# Minibinder substitutions against an AIG2-like gamma-glutamyl cyclotransferase

The target was an AIG2-like gamma-glutamyl cyclotransferase from Bacillota.

Target sequence: MKTKLYIAYGSNMDIRQMAFRCPTAKLICTSEVDGYRLLFRGSQTGAYATIEKANGYKVPVIVWEIGETDEMNLDRYEGFPAFYYKKDLTVSVNGKLEKAMAYIMDERRSLGEPSYRYYKVIEDAYSEFHLDINILEKALEDTIAEGDGDVY

Starting binder: MKLKKLTDDEKEELNFMIMHLIFLIQLLIKVVSAIEKNIRDGDDDSDDKIEKYTDDALDLIDKIYNTMMEIMELVF

The predicted pose of the binder on its target:
Amino acid sequence: MKTKLYIAYGSNMDIRQMAFRCPTAKLICTSEVDGYRLLFRGSQTGAYATIEKANGYKVPVIVWEIGETDEMNLDRYEGFPAFYYKKDLTVSVNGKLEKAMAYIMDERRSLGEPSYRYYKVIEDAYSEFHLDINILEKALEDTIAEGDGDVY
Amino acid sequence: MKLKKLTDDEKEELNFMIMHLIFLIQLLIKVVSAIEKNIRDGDDDSDDKIEKYTDDALDLIDKIYNTMMEIMELVF
């Protein structure tokens, strides 16, 4: 059975929710994606986590090993290719650089503040995995500061 | 309100949005079933699980609503 590495920086950091979505996924480790920053993008009715290139930034991630059926489920959960595209990124896994797939939202979508419930899921994962909460807080600050609330 | 005529690319996008919506609803059904089970069982940690699953369900409902609004914007 073919498997690949997948990195999560949003709600799929939550082990409980990931178990519903990808029953055969295996938690590998925490890691970081260098040269990317975390932001929230979407629409007026909802904004969700994404990443984009930013020199000097990094994003904490959870690395999962997923099977083909798990990826099919993730594609449907993420709305690929309508809302997110896929990209292979480099992450450190047990001291070795590995390729891992990430979902990234189309950068043309508006910056927007996430709901409290959605944000809390990620915040709780940062606490559970002892990740740097300042990075999550910075992501929200950047989103608000760069998204002035004007809509089309 | 009138439906607009969609291009082939827009029709494909609509199809993926519909598939996304169906999957979210399937997940919501699973989460609500987990809430119901914990209400029936009444184990020591059931109140904590009910609270967490309720938050999961509401988050799925938010995503479903957002997807429906995206579909409306595409087709009208």

All structures and binding outcomes here were predicted by computation, not measured.

## Trial 1: Asp62 to Phe

The binder's Asp62 to Phe variant was predicted to bind far worse than the starting design. Asp62, on the binder's second helix, had formed a salt bridge with target Arg117, and the variant could not be placed reliably on the target. Losing the charge pair, adding a bulky ring, or both probably caused the drop.

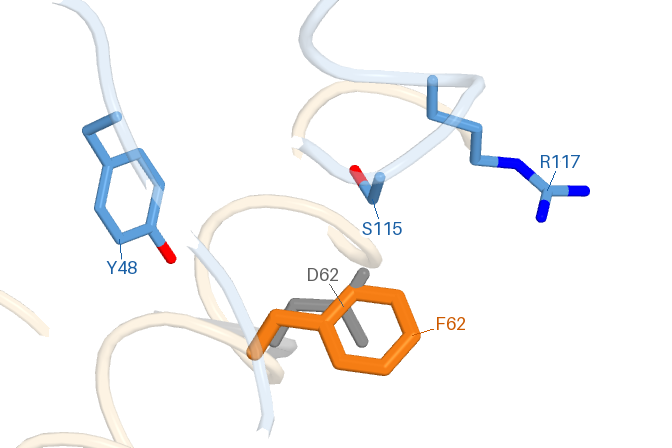
Asp62 to Phe, with the old side chain gray, the new one orange, and target Tyr48, Ser115 and Arg117 blue. The close-ups each come from a single predicted structure, whose polar contacts are dashed; the text follows the consensus of the predictions, so the two can differ.

## Trial 2: Phe16 to Asn, Phe23 to Tyr, Asn66 to Asp, Met72 to Lys

With these four substitutions in place, predicted binding was weaker than for the running best, still the starting design. Asn16 kept the contact with target Pro81, and Tyr23 added a hydrogen bond to the backbone of target Arg21. Asp66 retained a hydrogen bond to target Thr45 but lost the one to target Ser43, while position 72 had no stable contact before or after. No single substitution could be blamed.

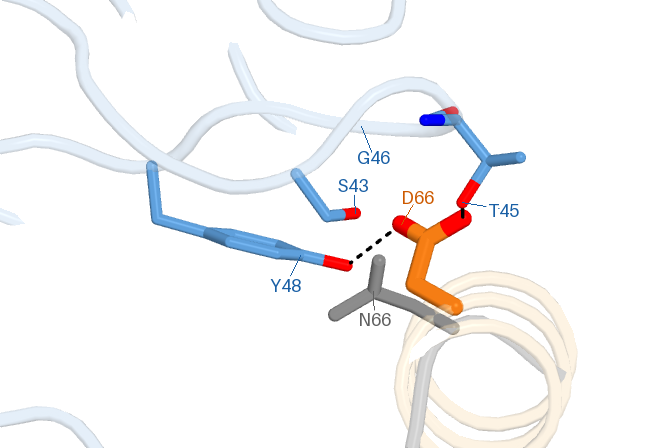
Asn66 to Asp beside target Ser43, Thr45, Gly46 and Tyr48.

## Trial 3: Glu13 to Leu, Met17 to Ile, Lys30 to Phe, Leu60 to Val

This set seemed to hurt predicted binding badly. Met17 had rested against target Phe83 and Lys30 against target Phe20, whereas Glu13 and Leu60 had only grazed the target. The variant had no dependable binding geometry, so its contacts could not explain the loss.

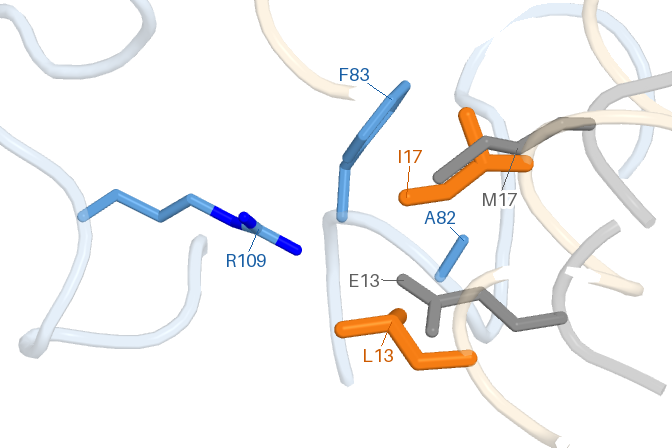
Met17 to Ile and Glu13 to Leu near target Ala82, Phe83 and Arg109.

## Trial 4: Phe16 to Met, Phe23 to Tyr, Leu27 to Glu, Lys63 to Phe

Consider this combination, which greatly worsened modelled binding and left the binder's placement uncertain. Leu27, on the first helix, had sat against target Phe20, Arg21 and Tyr77, and the binder's Phe23 and Lys63 had touched that same tyrosine. A carboxylate between two aromatic rings may have been costly even with an arginine nearby, but Glu27 was not tested alone.

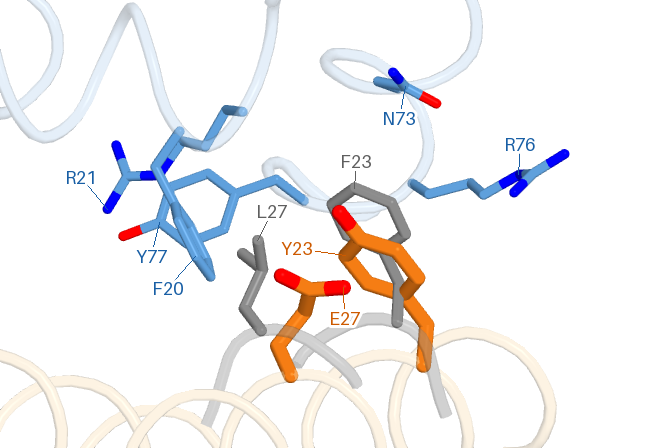
Phe23 to Tyr and Leu27 to Glu among target Phe20, Arg21, Asn73, Arg76 and Tyr77.

## Trial 5: Asn66 to Tyr

The Asn66 to Tyr variant was predicted to bind about as well as the running best and was not kept. Asn66 had hydrogen-bonded to target Ser43 and Thr45. The tyrosine instead lay against target Gly42, Thr45, Gly46, Tyr48 and Phe83 and hydrogen-bonded to target Arg109. The new contacts apparently offset the lost ones.

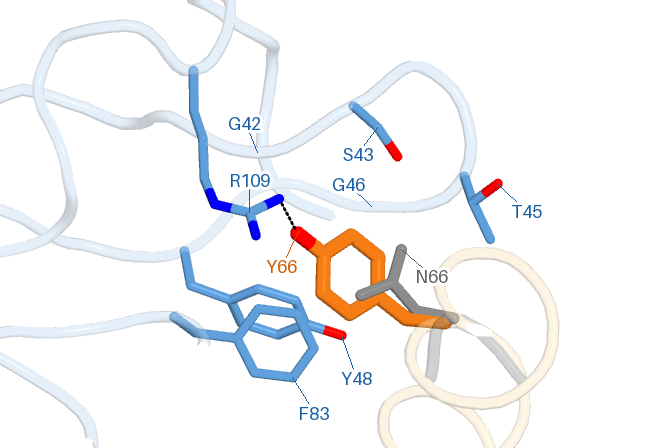
Asn66 to Tyr among target Gly42, Ser43, Thr45, Gly46, Tyr48, Phe83 and Arg109.

## Trial 6: Phe23 to Asp, Tyr53 to Gln, Asp55 to Tyr, Glu70 to Trp

With these substitutions, computed binding was far weaker than for the running best, and no trustworthy complex emerged. They removed the Phe23 ring from target Asn73, Arg76 and Tyr77, and the Tyr53 ring from target Arg16 and Phe20. They also removed Glu70, which had formed a salt bridge with target Arg109 and a hydrogen bond with target Ser43. Any of these losses could have mattered.

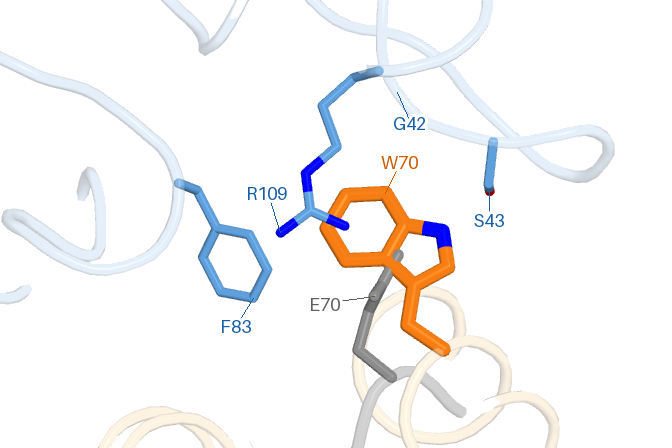
Glu70 to Trp near target Gly42, Ser43, Phe83 and Arg109.

## Trial 7: Phe16 to Tyr, Leu27 to Ala, Lys52 to Leu, Glu70 to Arg

This group appeared to damage predicted binding severely, with no reliable placement of the binder. Alanine at 27 offered much less surface to target Phe20 and Tyr77, and Arg70 put a positive charge where glutamate had paired with target Arg109. Both were plausible causes, though neither was isolated.

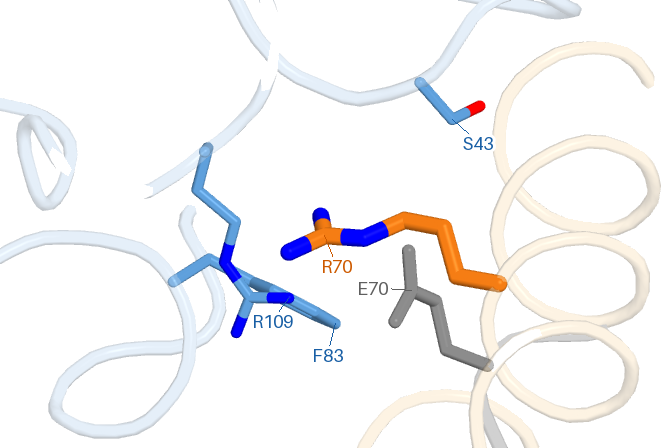
Glu70 to Arg near target Ser43, Phe83 and Arg109.

## Trial 8: Met19 to Ile

Consider Met19 to Ile, which improved predicted binding and gave a new running best. Both side chains leaned on target Arg76 from the first helix, and elsewhere the binder's Asp56 lost a hydrogen bond to target Gln17. Isoleucine has less flexibility to give up on binding, which may have helped, but the contacts did not explain the gain.

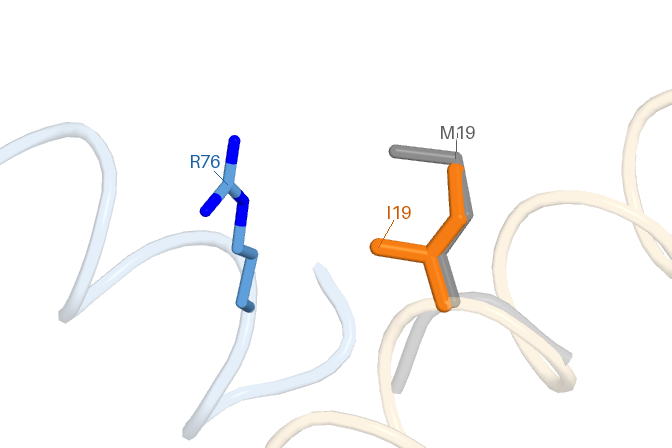
Met19 to Ile beside target Arg76.

## Trial 9: Asp56 to Ile

The Asp56 to Ile variant was predicted to bind worse than the running best. Asp56 had formed a salt bridge with target Arg16 while lying near the like-charged target Asp14. Isoleucine kept only the packing against target Gln17. Farther away, the binder's His20 lost a hydrogen bond to the backbone of target Gly79, and its Tyr65 left target Thr45. Losing the salt bridge may have outweighed any relief from repulsion.

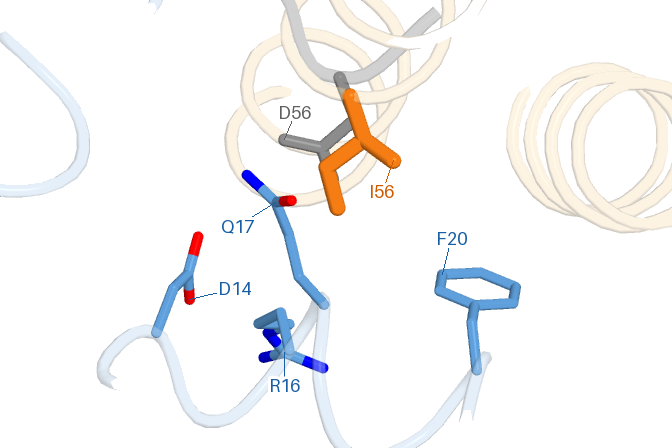
Asp56 to Ile near target Asp14, Arg16, Gln17 and Phe20.

## Trial 10: Phe16 to Asn, Leu24 to Met, Val31 to Met

With these three in place, modelled binding was much weaker than for the running best. Asn16 still touched target Pro81 and Met31 still touched target Phe20, but Met24 lost the leucine's contact with target Tyr77. The binder's His20 again lost its hydrogen bond to target Gly79. Both Asn16 variants had now fared poorly, hinting that the target's proline preferred an aromatic partner, although each carried other substitutions.

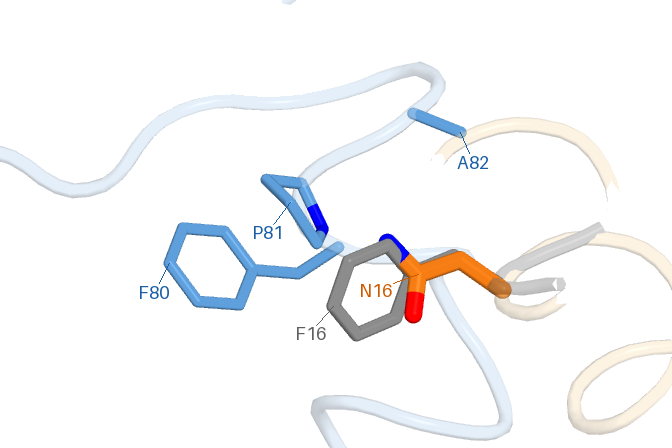
Phe16 to Asn beside target Phe80, Pro81 and Ala82.

## Trial 11: Phe16 to Tyr, Lys30 to Arg, Tyr53 to Asp

This trio seemed to help predicted binding, and all three substitutions joined Ile19 in the running best. Tyr16 kept a ring against target Pro81. Arg30 hydrogen-bonded to the backbone of target Phe20, where lysine had only packed. Asp53 preserved contact with target Arg16 and Phe20 and added a salt bridge to that arginine.

Nearby charges changed partners too: the binder's Lys52 paired with target Asp14, while its Asp56 left target Asp14 and Arg16 and paired with target Arg21. Better charge matching was a plausible contributor, but the gain belonged to the set.

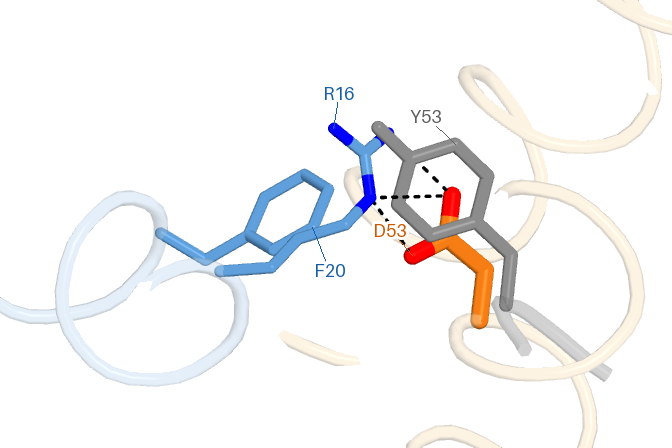
Tyr53 to Asp beside target Arg16 and Phe20.

## Trial 12: Asp53 to Leu, Asp55 to Glu, Leu58 to Met

Consider these second-helix substitutions, which worsened computed binding. Leu53 touched target Phe20 but could not form the salt bridge with target Arg16, and the binder's Lys52 lost its pairing with target Asp14. Glu55 gained a salt bridge with target Arg117, against which Met58 still packed. That new pair apparently did not repay the losses.

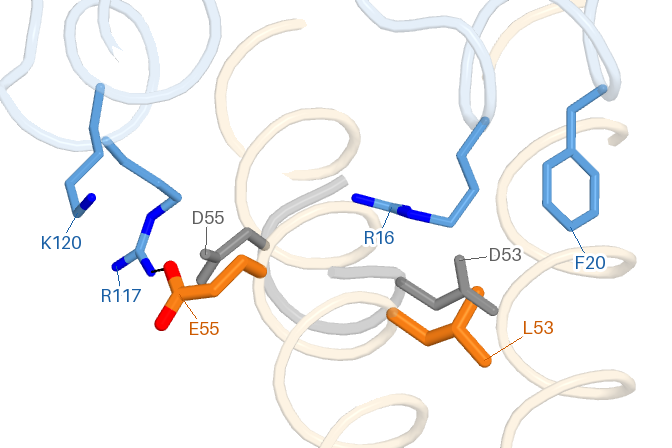
Asp53 to Leu and Asp55 to Glu with target Arg16, Phe20, Arg117 and Lys120.

## Trial 13: Ile19 to Trp, Asp53 to Trp, Asp56 to Tyr, Lys63 to Trp

This variant was predicted to bind far worse, and its position on the target was unresolved. Asp53 and Asp56 had formed salt bridges with target Arg16 and Arg21, respectively. Ile19 had touched target Arg76, and Lys63 had touched target Tyr48 and Tyr77. Four large aromatics removed both acids and may also have crowded the interface.

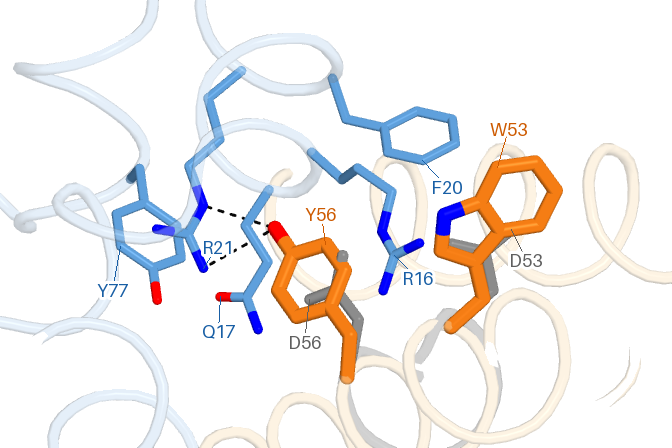
Asp56 to Tyr and Asp53 to Trp near target Arg16, Gln17, Phe20, Arg21 and Tyr77.

## Trial 14: Leu24 to Phe, Arg30 to Glu, Glu70 to Arg

With these substitutions, predicted binding fell far below that of the running best, and no credible complex was found. Leu24 had packed against target Tyr77, and Arg30 had donated a hydrogen bond to the backbone of target Phe20, which a charged glutamate cannot do. As in trial 7, Arg70 might have repelled target Arg109.

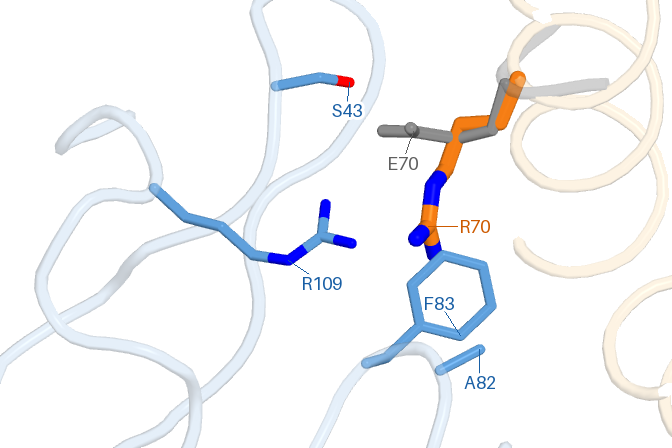
Glu70 to Arg, overlaid on the earlier design's pose, near target Ser43, Ala82, Phe83 and Arg109.

## Trial 15: Leu24 to Trp, Arg30 to Leu, Val31 to Tyr, Lys63 to Phe

This set seemed to hurt modelled binding greatly and gave no reliable geometry. Larger rings replaced Leu24 and Lys63, both beside target Tyr77, and Val31, beside target Phe20. Leu30 also lacked the arginine's hydrogen-bonding group. Overcrowding around the target's aromatic residues was one possible explanation.

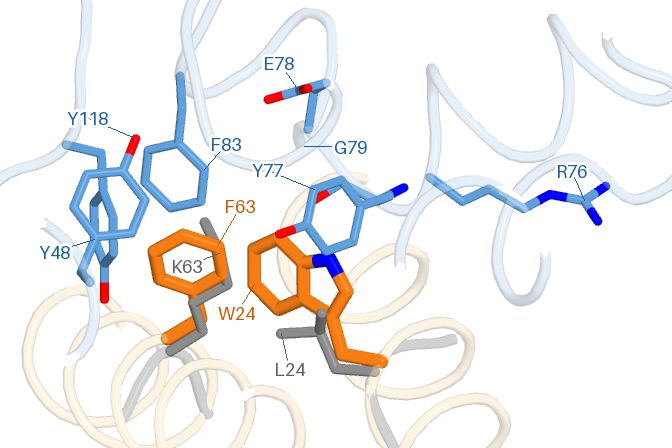
Lys63 to Phe and Leu24 to Trp, overlaid on the earlier design's pose, with target residues including Tyr48, Tyr77, Phe83 and Tyr118.

## Trial 16: Glu13 to Phe, Leu27 to Met, Asn38 to Gly, Glu70 to Asp

Consider this group, which sharply worsened predicted binding. Phe13 gained packing against target Ala82 and Phe83, but Met27 lost the leucine's contact with target Arg21. The shorter Asp70 kept the salt bridge to target Arg109 without reaching target Phe83. The binder's Ile19 also left target Arg76, and its Arg30 lost the hydrogen bond to target Phe20. Gly38 made no lasting contact and may have loosened the first helix.

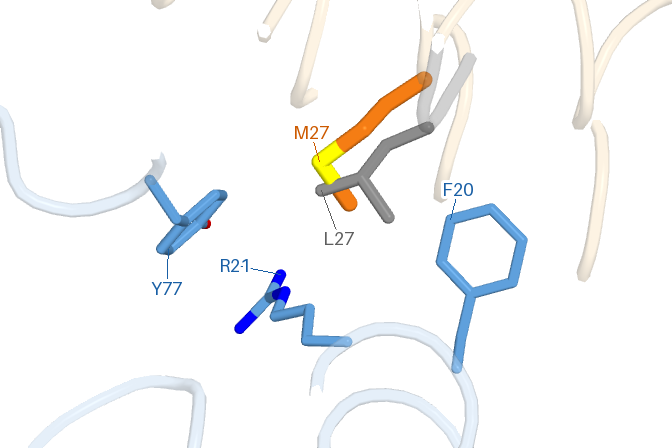
Leu27 to Met among target Phe20, Arg21 and Tyr77.

## Trial 17: Asn15 to Ser, Ser33 to Lys, Asp53 to Asn

This variant was computed to bind worse than the running best. Binder positions 15 and 33 had no stable target contact in either form, making position 53 the likeliest cause. Asn53 offered target Arg16 a hydrogen bond in place of a salt bridge and no longer touched target Phe20. The binder's Lys52 again lost its pairing with target Asp14.

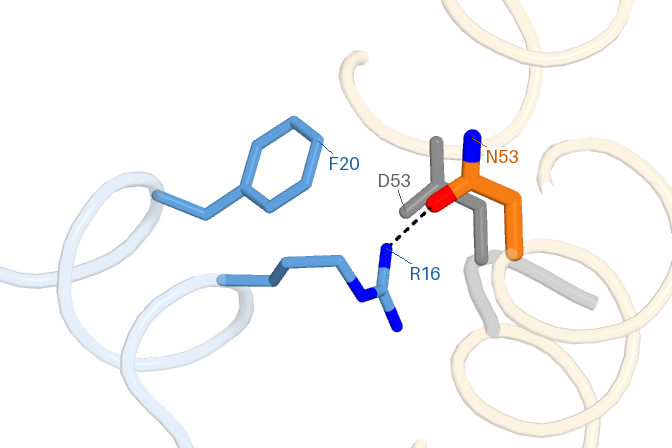
Asp53 to Asn beside target Arg16 and Phe20.

## Trial 18: Asp53 to Gln

With Asp53 to Gln alone, predicted binding was weaker than for the running best. The neutral, longer glutamine lost both the salt bridge to target Arg16 and the packing against target Phe20. Together with the leucine and asparagine variants, this suggested that a short acidic side chain suited the site.

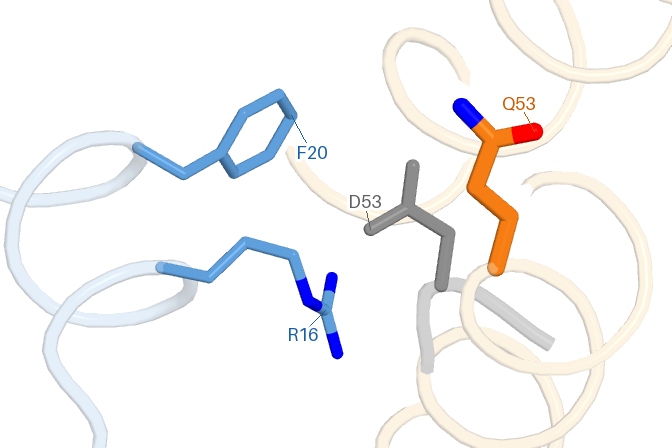
Asp53 to Gln beside target Arg16 and Phe20.

## Trial 19: Phe23 to Tyr, Asp56 to Ile, Lys63 to Met, Asn66 to Asp

These four seemed to help predicted binding and were carried forward. Tyr23 kept the ring's contacts with target Asn73, Arg76 and Tyr77 and added a hydrogen bond to the backbone of target Arg21. Ile56 gave up a salt bridge to that arginine and lay against target Arg16 and Gln17. Met63 packed against target Tyr48 and Tyr77 as lysine had, but without a charge. Asp66 hydrogen-bonded to target Ser43 and Thr45, where asparagine had engaged target Thr45 and Tyr48.

None could be credited alone. Tyr23 and Asp66 had been part of the losing set in trial 2, and Ile56 had lost by itself in trial 9. Isoleucine may have become acceptable once the binder's Asp53 had taken over the pairing with target Arg16.

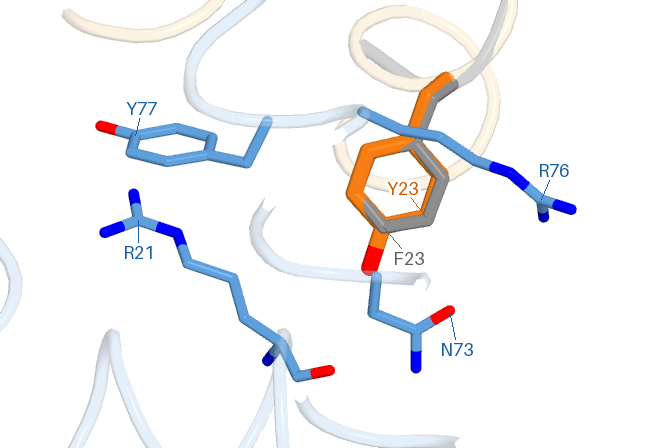
Phe23 to Tyr among target Arg21, Asn73, Arg76 and Tyr77.

## The final design and what the target wanted

The best design came from trial 19 and was predicted to bind far better than the start, with a confidently modelled interface. It carried Phe16 to Tyr, Met19 to Ile, Phe23 to Tyr, Lys30 to Arg, Tyr53 to Asp, Asp56 to Ile, Lys63 to Met and Asn66 to Asp.

Final binder: MKLKKLTDDEKEELNYMIIHLIYLIQLLIRVVSAIEKNIRDGDDDSDDKIEKDTDIALDLIDMIYDTMMEIMELVF

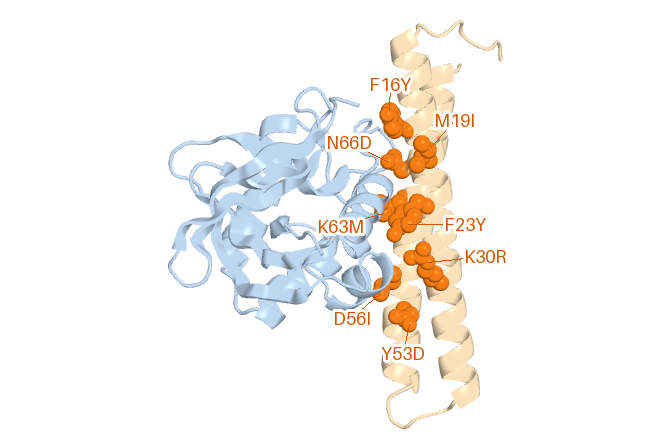
The final complex, with the target pale blue, the binder pale orange and the side chains that differ from the start as orange spheres.

On the binder's first helix, the predictions favored close, largely nonpolar packing: Tyr23, Leu24 and Leu27 around target Tyr77, an aromatic ring at 16 on target Pro81, and isoleucine at 19 on target Arg76. Hydrogen bonds to the target's backbone came from Tyr23, Arg30 and the unvaried His20.

On the second helix, they favored acids facing arginines: Asp53 for target Arg16, Asp62 for target Arg117 and Glu70 for target Arg109. Single substitutions supported the first two, while the evidence for Glu70 came only from combinations. Position 66 accommodated either a small hydrogen-bonding residue or tyrosine. Nonpolar Ile56 and Met63 suited the final combination, in which target Arg16 already had an acidic partner.

The predictions argued against removing those three acids. Less certainly, because the substitutions came in groups, they also disfavored replacing Leu24 or Leu27 and adding large rings at binder positions 24 and 63, beside target Tyr77.